Mutating a minibinder against an LprI-like domain

The target was the lysozyme inhibitor LprI-like N-terminal domain-containing protein from a Gemmatimonadota bacterium.

Target sequence: MVRHVLVTLLLLPSGVTAQEAPSRACADAKTTVDMERCASRVLAEAKSNLSKYLHEARRVTTNRALLDSAQAAWERYRDLTCRAAGRQHVDILNCLSALTRRRVRELYDHYLTGTKTGVPPPNE

Starting binder: MDREETHRRQFRLMRELLEEEGLGRIPPPPGYDPDSEESVRAALRSSPDPEDLLRIVEDRMEYP

Modelled complex:
């Protein structure tokens, strides 16, 4: 009987909440405003990078309307998820940055892999 | 949210951010009037890296 296969050992990441850890680049921030300033800068960079990779994905897809619809839905998901989970505004910003970087990798993996485009893999 | 409400919220956020900054680093300039939009905007422009502070205001507006 293979029912025991459904009793899996769940090694879930322990203790990780929906809130994202701050970027390593922000580790030296001392005050609340300095933390938010750095997190806002990191988010601006992540958004700029997303715009760049989305632009390249839109150039190669034959289904631009579907890509645009998926991107709009993803943006709503990101914004709601981070606002619902964040306790302080800096936590919302860190969550937005993390999800935005993941979306950049997702766009690259789905649309831009291979050498014919010349687009490099995104940095972490 | 209409334009007047958006403007009032943006002004309130600018004032709050300057007060947070002053408590942590730089006191407001002499003659600062937290109830005057002109005074608040002038103080924000004279702060270190005012573009960073404006970006924080925009982020607080967009992701409340």
């Amino acid at each position: 009987m293979v029912r025991h296969v459904l009793v899996t050992l769940l090694l879930l990441p322990s203790g990780v909440t929906a809130q994202e850890a701050p970027s390593r680049a922000c580790a030296d921030a001392k005050t609340t405003v300095d933390m938010e300033r750095c997190a806002s800068r990191v988010l601006a960079e992540a958004k700029s990078n997303l715009s760049k990779y989305l632009h390249e994905a839109r150039r190669v897809t034959t289904n631009r309307a579907l890509l645009d619809s998926a991107q709009a839905a993803w943006e709503r998901y990101r914004d709601l998820t981070c606002r619902a989970a964040g306790r302080q505004h800096v936590d919302i910003l860190n969550c937005l940055s993390a999800l935005t970087r993941r979306r950049v990798r997702e766009l690259y993996d789905h649309y831009l892999t291979g050498t014919k485009t010349g687009v490099p893999p995104p940095n972490e | 949210m209409d334009r007047e409400e958006t403007h009032r919220r943006q002004f309130r956020l600018m004032r709050e951010l300057l007060e947070e900054e002053g408590l942590g680093r730089i006191p407001p300039p002499p003659g600062y009037d937290p109830d005057s939009e002109e005074s608040v905007r002038a103080a924000l422009r004279s702060s270190p890296d005012p573009e960073d502070l404006l970006r924080i205001v925009e982020d607080r507006m967009e992701y409340p």

All structures and binding effects described here were computed, not measured.

The first mutant, p.Arg25Gln with p.Tyr63Pro, was a far poorer predicted binder than the starting sequence. Binder Arg25 had formed a salt bridge with target Asp34, while Tyr63, in the binder's tail, had hydrogen-bonded to target Lys47 and His89 and rested against Leu96. Proline lacks tyrosine's reach and hydroxyl, which may have mattered, but no reliable complex emerged.

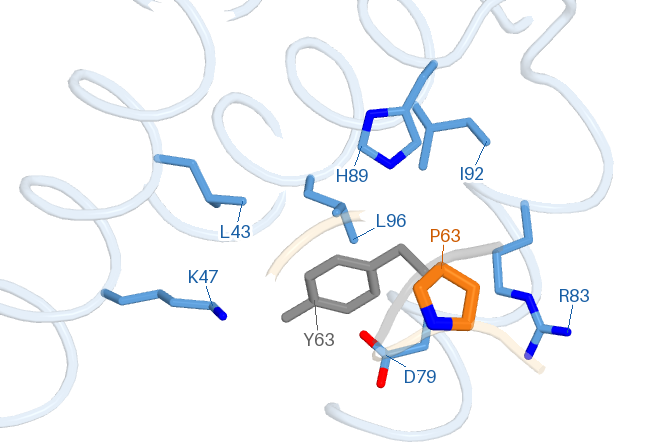
Binder p.Tyr63Pro overlaid on the parent pose near target Lys47, His89 and Leu96, with the old side chain gray, the new one orange and target residues blue. The close-ups each come from a single predicted structure, whose polar contacts are dashed; the discussion ignores those that don't recur across predictions.

With p.Arg25Thr and p.Tyr63Glu, computed binding went down sharply, and the binder's placement was uncertain. Threonine could not keep the salt bridge to target Asp34, and glutamate would put a charge where an aromatic ring had met target Leu96. Either could have been responsible.

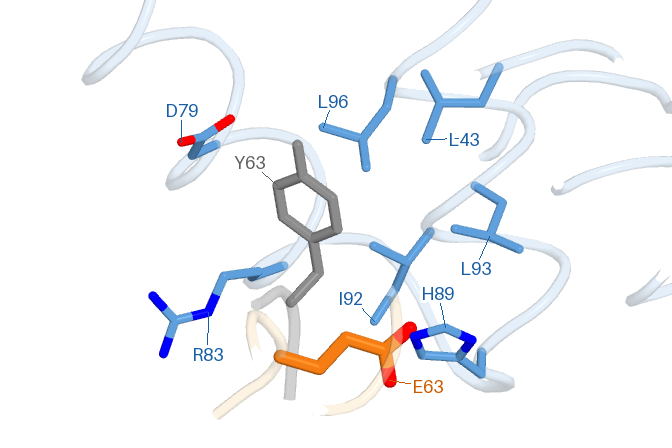
Binder p.Tyr63Glu overlaid on the parent pose near target Asp79, His89 and Leu96.

Combining p.Arg25Asp and p.Asp49Glu was predicted to improve binding, and this mutant became the parent sequence. Binder residue 25 gave up its bridge to target Asp34 but also escaped the like charge of target Arg37. In a binder loop, Glu49 lay against target Arg37 and paired with Arg41, whereas the shorter aspartate had made no lasting contact. The extra reach toward these arginines plausibly helped.

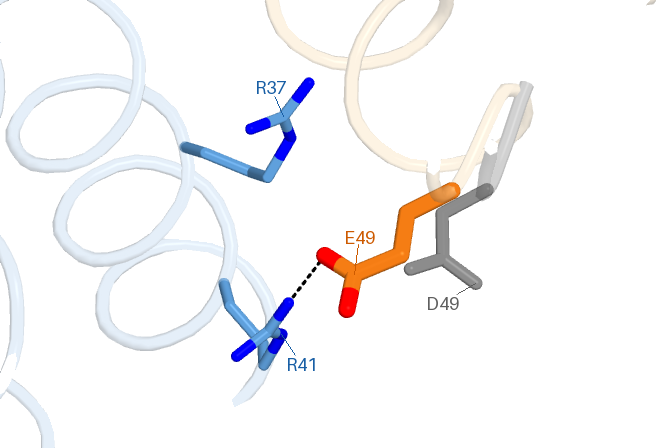
Binder p.Asp49Glu with target Arg37 and Arg41.

The pair p.Leu53Ser and p.Asp59Met, both in the binder's third helix, scored far below the parent sequence. Ser53 only grazed target Arg37, where leucine had packed, and binder Pro48 lost its backbone hydrogen bond to that arginine. Met59 kept contact with target Leu93 and reached Leu43 and the His89 region, but gave up aspartate's hydrogen bond to Ser40. The looser hold on Arg37 may have outweighed the new packing.

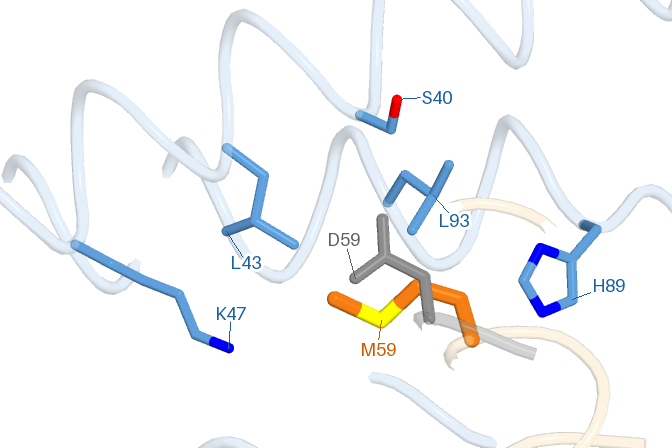
Binder p.Asp59Met with target Ser40, Leu43, His89 and Leu93.

Next, p.Glu20Arg with p.Asp59Met was predicted to impair binding severely. Glu20, in the binder's first helix, had sat close to target Glu36, so reversing its charge looked chemically reasonable. However, the model found no dependable binding mode, and the contacts offered no explanation.

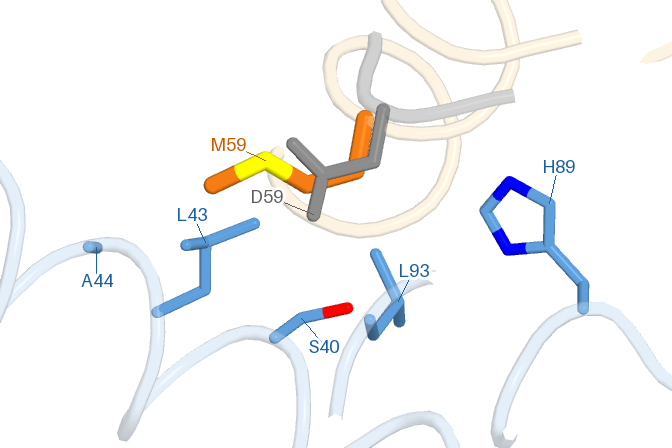
Binder p.Asp59Met with target Ser40, Leu43, Ala44 and Leu93.

A mutant carrying p.Asp59Gln and p.Glu62Ala was a much poorer predicted binder. Gln59 hydrogen-bonded to target Ser40, including its backbone, and still touched Leu93. Ala62, though, could not replace glutamate's salt bridge to target Lys47. Binder Glu49 also lost its packing with target Arg37, as did binder Tyr63 with target Asp79. These losses probably exceeded any gain at Ser40.

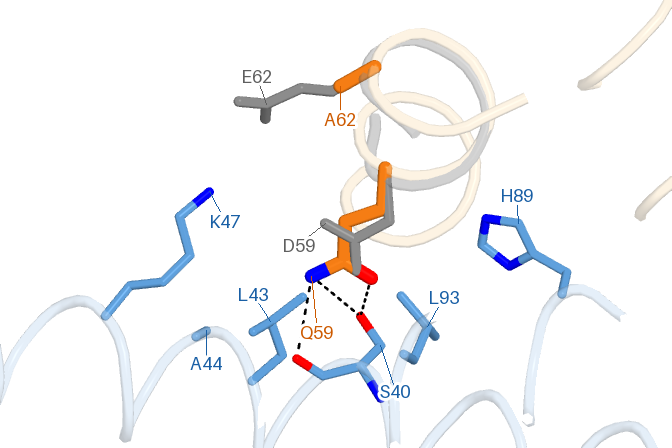
Binder p.Asp59Gln and p.Glu62Ala with target Ser40, Lys47 and Leu93.

Computed binding went up with p.Glu21Ile and p.Leu53Ser, and both were carried forward. In the first helix, Ile21 traded a salt bridge with target Arg37 for nonpolar contact with target Val33. This time Ser53 hydrogen-bonded to Arg37, perhaps taking over as its polar partner. Binder Tyr63 gained contact with target Leu43, although binder Glu49 lost its bridge to target Arg41.

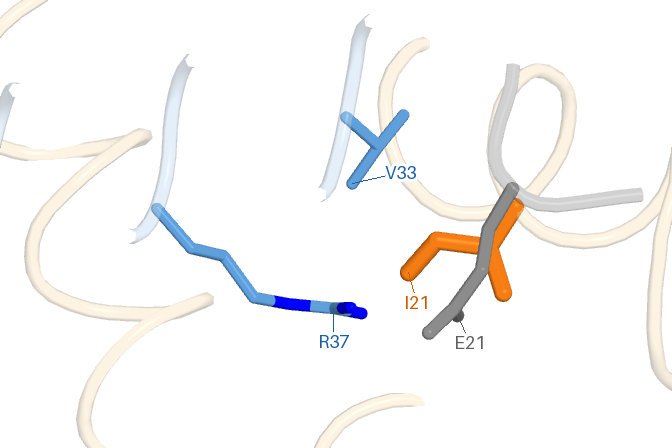
Binder p.Glu21Ile with target Val33 and Arg37.

The triple mutant p.Asp52Gln, p.Asp59His and p.Arg60His scored far below the new parent sequence and had no trustworthy pose. It removed the charges behind two salt bridges, binder Asp52 to target Arg41 and binder Arg60 to target Glu36. It also replaced the aspartate bonded to target Ser40, so the cost could not be assigned to one position.

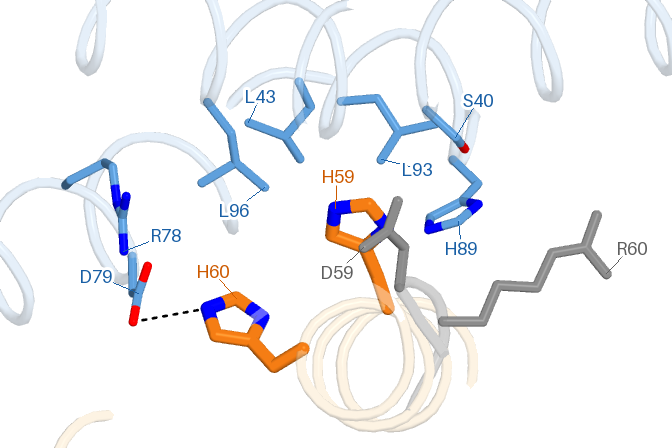
Binder p.Asp59His and p.Arg60His with target Ser40, His89 and Leu93.

Together, p.Ile21Tyr, p.Ile56Tyr and p.Asp59Leu were predicted to impair binding greatly. Binder Ile21 had touched target Val33, and Ile56 had nestled against target Glu36 and Arg37. Two bulky rings may have crowded that helix, while Leu59 had no side-chain group to bond with target Ser40. The complex was too uncertain to confirm either idea.

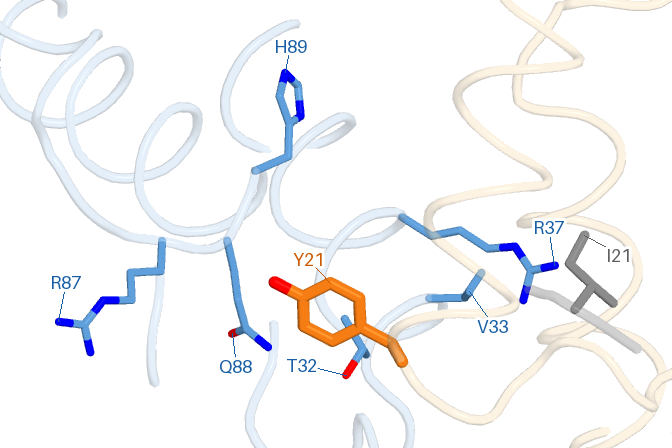
Binder p.Ile21Tyr overlaid on the parent pose near target Thr32, Val33 and Arg37.

For p.Asp25Arg plus p.Asp59Met, computed binding went down steeply. Neither residue at binder position 25 held a stable contact, so the original bridge to target Asp34 did not return. Met59 lay against target Leu43, Ala44 and Leu93 but lacked the Ser40 hydrogen bond. These changes did not clearly account for so large a drop.

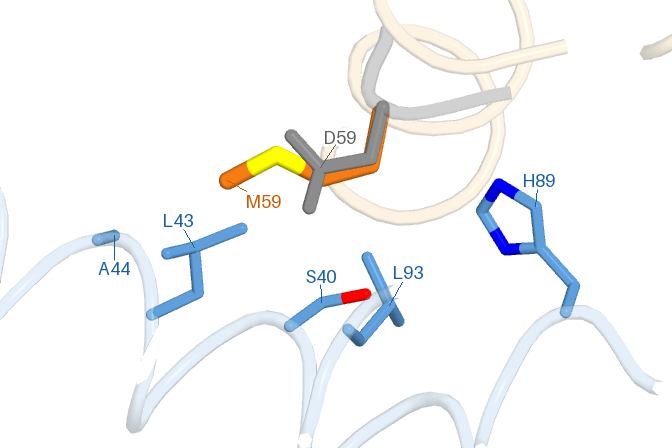
Binder p.Asp59Met with target Ser40, Leu43, Ala44 and Leu93.

The combination of p.Glu20Arg, p.Glu58Gln and p.Asp59Met gave a better predicted binder, which became the parent sequence. Arg20 turned a repulsion from target Glu36 into a salt bridge and leaned on target Val33, which binder Leu17 largely let go. Met59 spread across target Ser40, Leu43, Ala44 and Leu93, a mostly nonpolar patch suited to its flexible chain. Position 58 had no persistent contact before or after.

The same Arg20 and Met59 had fared badly together earlier, so their value apparently depended on context: Ile21, Ser53 and Gln58 now accompanied them in the binder.

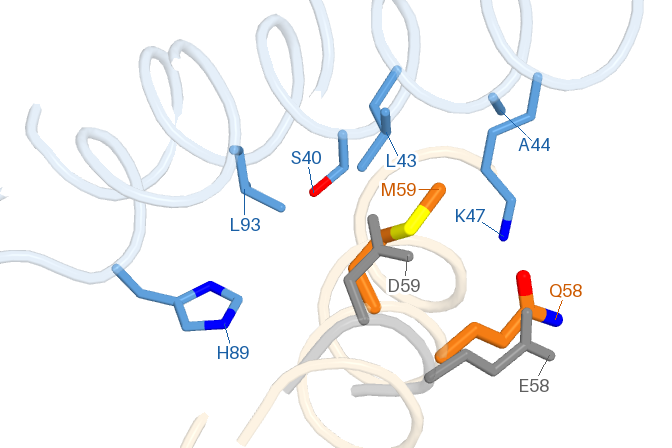
Binder p.Asp59Met and p.Glu58Gln with target Ser40, Leu43, Ala44 and Leu93.

Introducing p.Ile56Leu and p.Tyr63His made a far poorer predicted binder, with no well-defined complex. Binder Tyr63 had been touching target Leu43, Asp79 and Leu96 as well as bonding to Lys47 and His89. The smaller, more polar histidine may not have spanned that site, and leucine's different branching may have altered the fit against target Glu36 and Arg37.

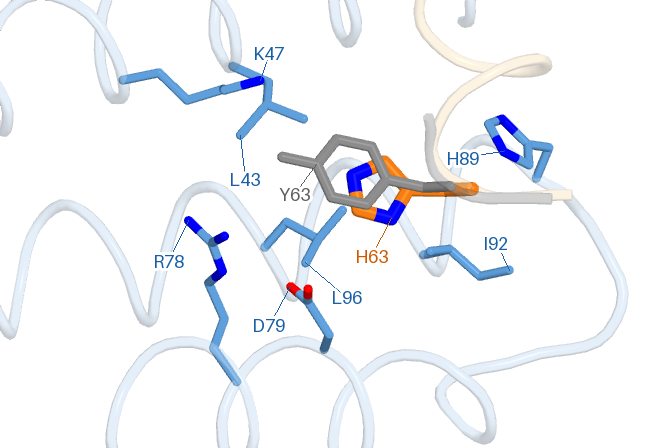
Binder p.Tyr63His overlaid on the parent pose near target Leu43, Lys47 and Leu96.

The mutations p.Arg20Glu and p.Met59Gln sent computed binding far down. Glu20 again faced the like charge of target Glu36. Gln59 hydrogen-bonded to target Ser40 but no longer covered Leu43 or Ala44, and binder Tyr63 also slipped off Leu43. Binder Leu17 and Ile21 regained target Val33, and Glu49 regained target Arg41, but this evidently did not compensate.

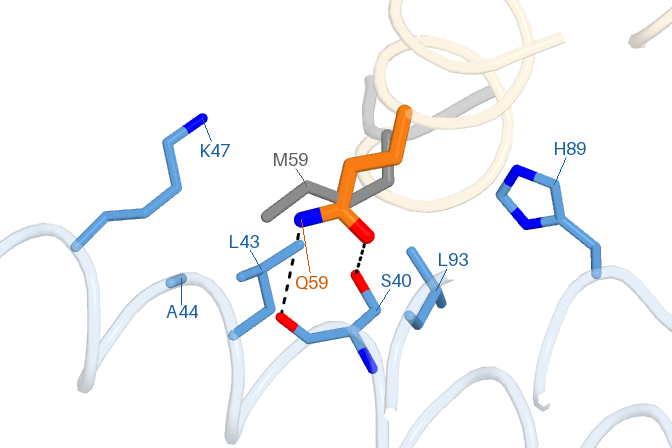
Binder p.Met59Gln with target Ser40, Leu43, Ala44 and Leu93.

With p.Phe11Ile, p.Arg55Asp and p.Glu62Lys, the mutant scored well below the parent sequence and could not be placed with confidence. Lys62 would meet target Lys47 with a like charge instead of a salt bridge. Asp55 would lack the long chain that had lain along target Ser40 and Arg41. Binder Phe11 had no regular target contact, so any effect there was probably indirect.

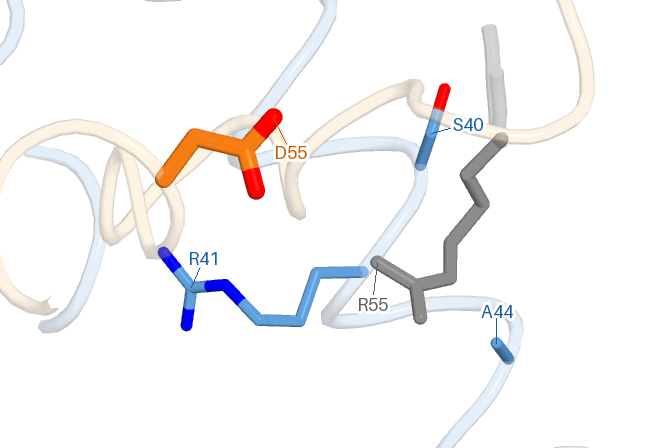
Binder p.Arg55Asp overlaid on the parent pose near target Ser40, Arg41 and Ala44.

Pairing p.Arg20Thr with p.Glu62Ala was predicted to impair binding heavily. The binding mode was unresolved, but these short, neutral side chains could form neither of the parent's salt bridges to target Glu36 and Lys47. That likely loosened two separate parts of the interface.

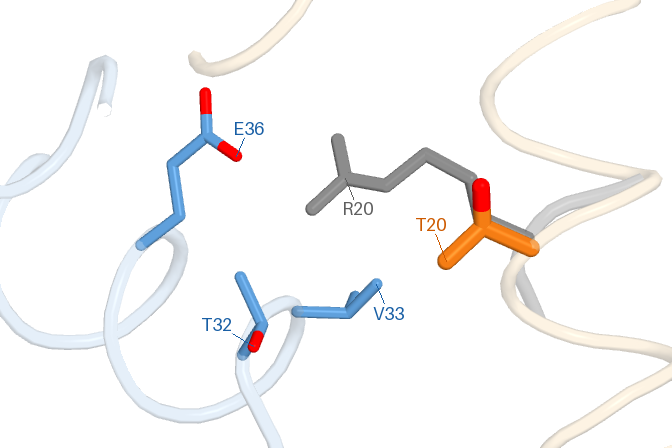
Binder p.Arg20Thr with target Thr32, Val33 and Glu36.

Computed binding also went down a long way for p.Arg20Gln, p.Ser53Met and p.Arg60Trp, with no convincing pose. Binder Arg20 and Arg60 had both paired with target Glu36, and neither replacement carried a charge. Methionine also removed the hydroxyl with which Ser53 could bond to target Arg37. Those neighboring target charges may have been left poorly satisfied.

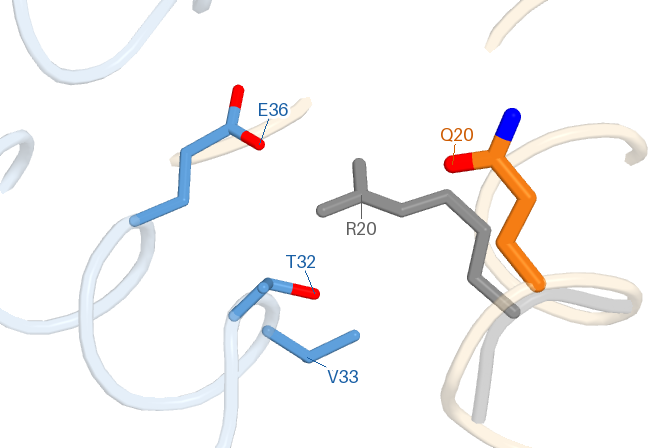
Binder p.Arg20Gln overlaid on the parent pose near target Thr32, Val33 and Glu36.

The adjacent mutations p.Arg55Pro and p.Ile56Val yielded a much poorer predicted binder, whose position remained unclear. Proline lacks the backbone hydrogen that a helix needs and probably distorted the binder's third helix opposite target Ser40 and Arg41. Valine would also offer target Glu36 and Arg37 less surface than isoleucine.

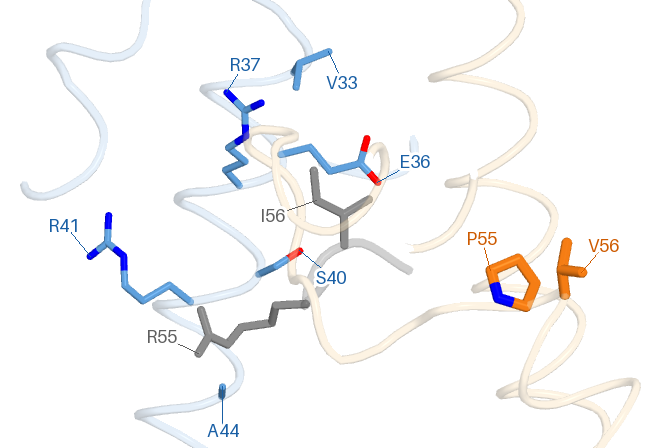
Binder p.Ile56Val and p.Arg55Pro overlaid on the parent pose near target Glu36, Arg37, Ser40 and Arg41.

A mutant with p.Leu17Trp, p.Arg20Ile and p.Tyr63Phe scored far below the parent sequence. Trp17 added bulk where leucine had only brushed target Val33, and Ile20 removed a charged partner of target Glu36. Phe63 kept the ring but dropped the hydroxyl that presumably bonded to target Lys47. Without a credible complex, their effects could not be separated.

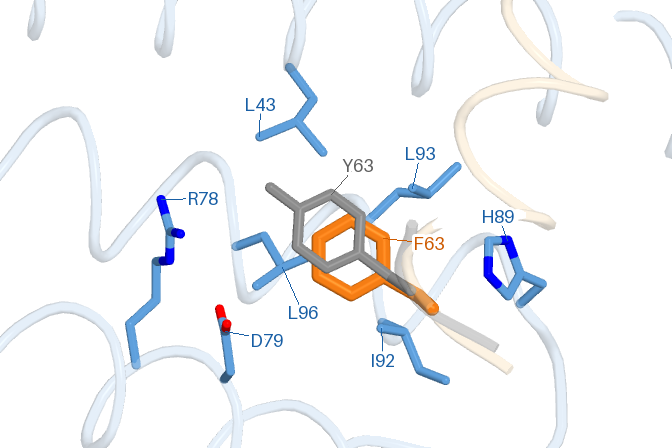
Binder p.Tyr63Phe overlaid on the parent pose near target Leu43, His89 and Leu96.

Changing p.Asp52Gly and p.Tyr63Glu together was predicted to impair binding strongly, leaving no settled pose. Glycine removed the salt bridge to target Arg41 and may have destabilized the binder's helix. Glu63 would bring a negative charge near target Asp79 and replace the ring that had covered target Leu43 and Leu96.

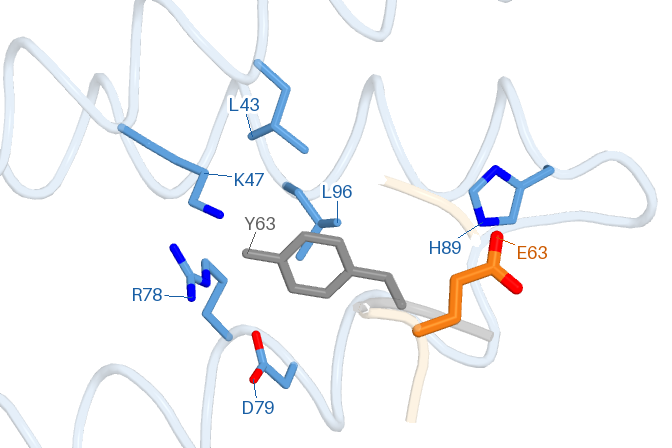
Binder p.Tyr63Glu overlaid on the parent pose near target Leu43, Lys47, Asp79 and Leu96.

The best design carried p.Glu20Arg, p.Glu21Ile, p.Arg25Asp, p.Asp49Glu, p.Leu53Ser, p.Glu58Gln and p.Asp59Met. It was a far better predicted binder than the starting sequence, with a confidently modelled interface.

Final binder: MDREETHRRQFRLMRELLERIGLGDIPPPPGYDPDSEESVRAALRSSPEPEDSLRIVQMRMEYP

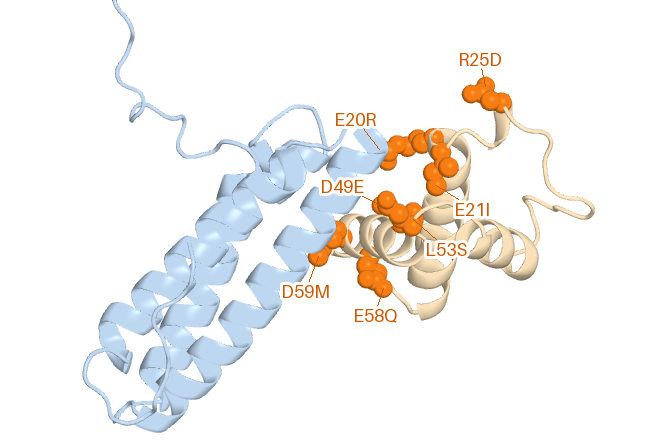
The whole final complex, with the target pale blue, the binder pale orange and side chains that differ from the start as orange spheres.

Overall, the predictions favored matching the charges along the target's helical face. Binder Arg20 and Arg60 paired with target Glu36, binder Asp52 with target Arg41, and binder Glu62 with target Lys47. Target Arg37 was held by packing from binder Glu49, Asp52 and Ile56, plus hydrogen bonds from Ser53 and the Pro48 backbone.

They also favored nonpolar cover for target Leu43, Ala44, Leu93 and Leu96, supplied by a flexible methionine at binder position 59 and a tyrosine at 63 that could hydrogen-bond too. Met59 appeared in an improved design only alongside Arg20, Ile21, Ser53 and Gln58.

The predictions argued against replacing binder Tyr63 or Ile56, removing those salt bridges, and putting proline or glycine in the third helix. Since every mutant combined several mutations, these preferences remained inferences rather than isolated effects.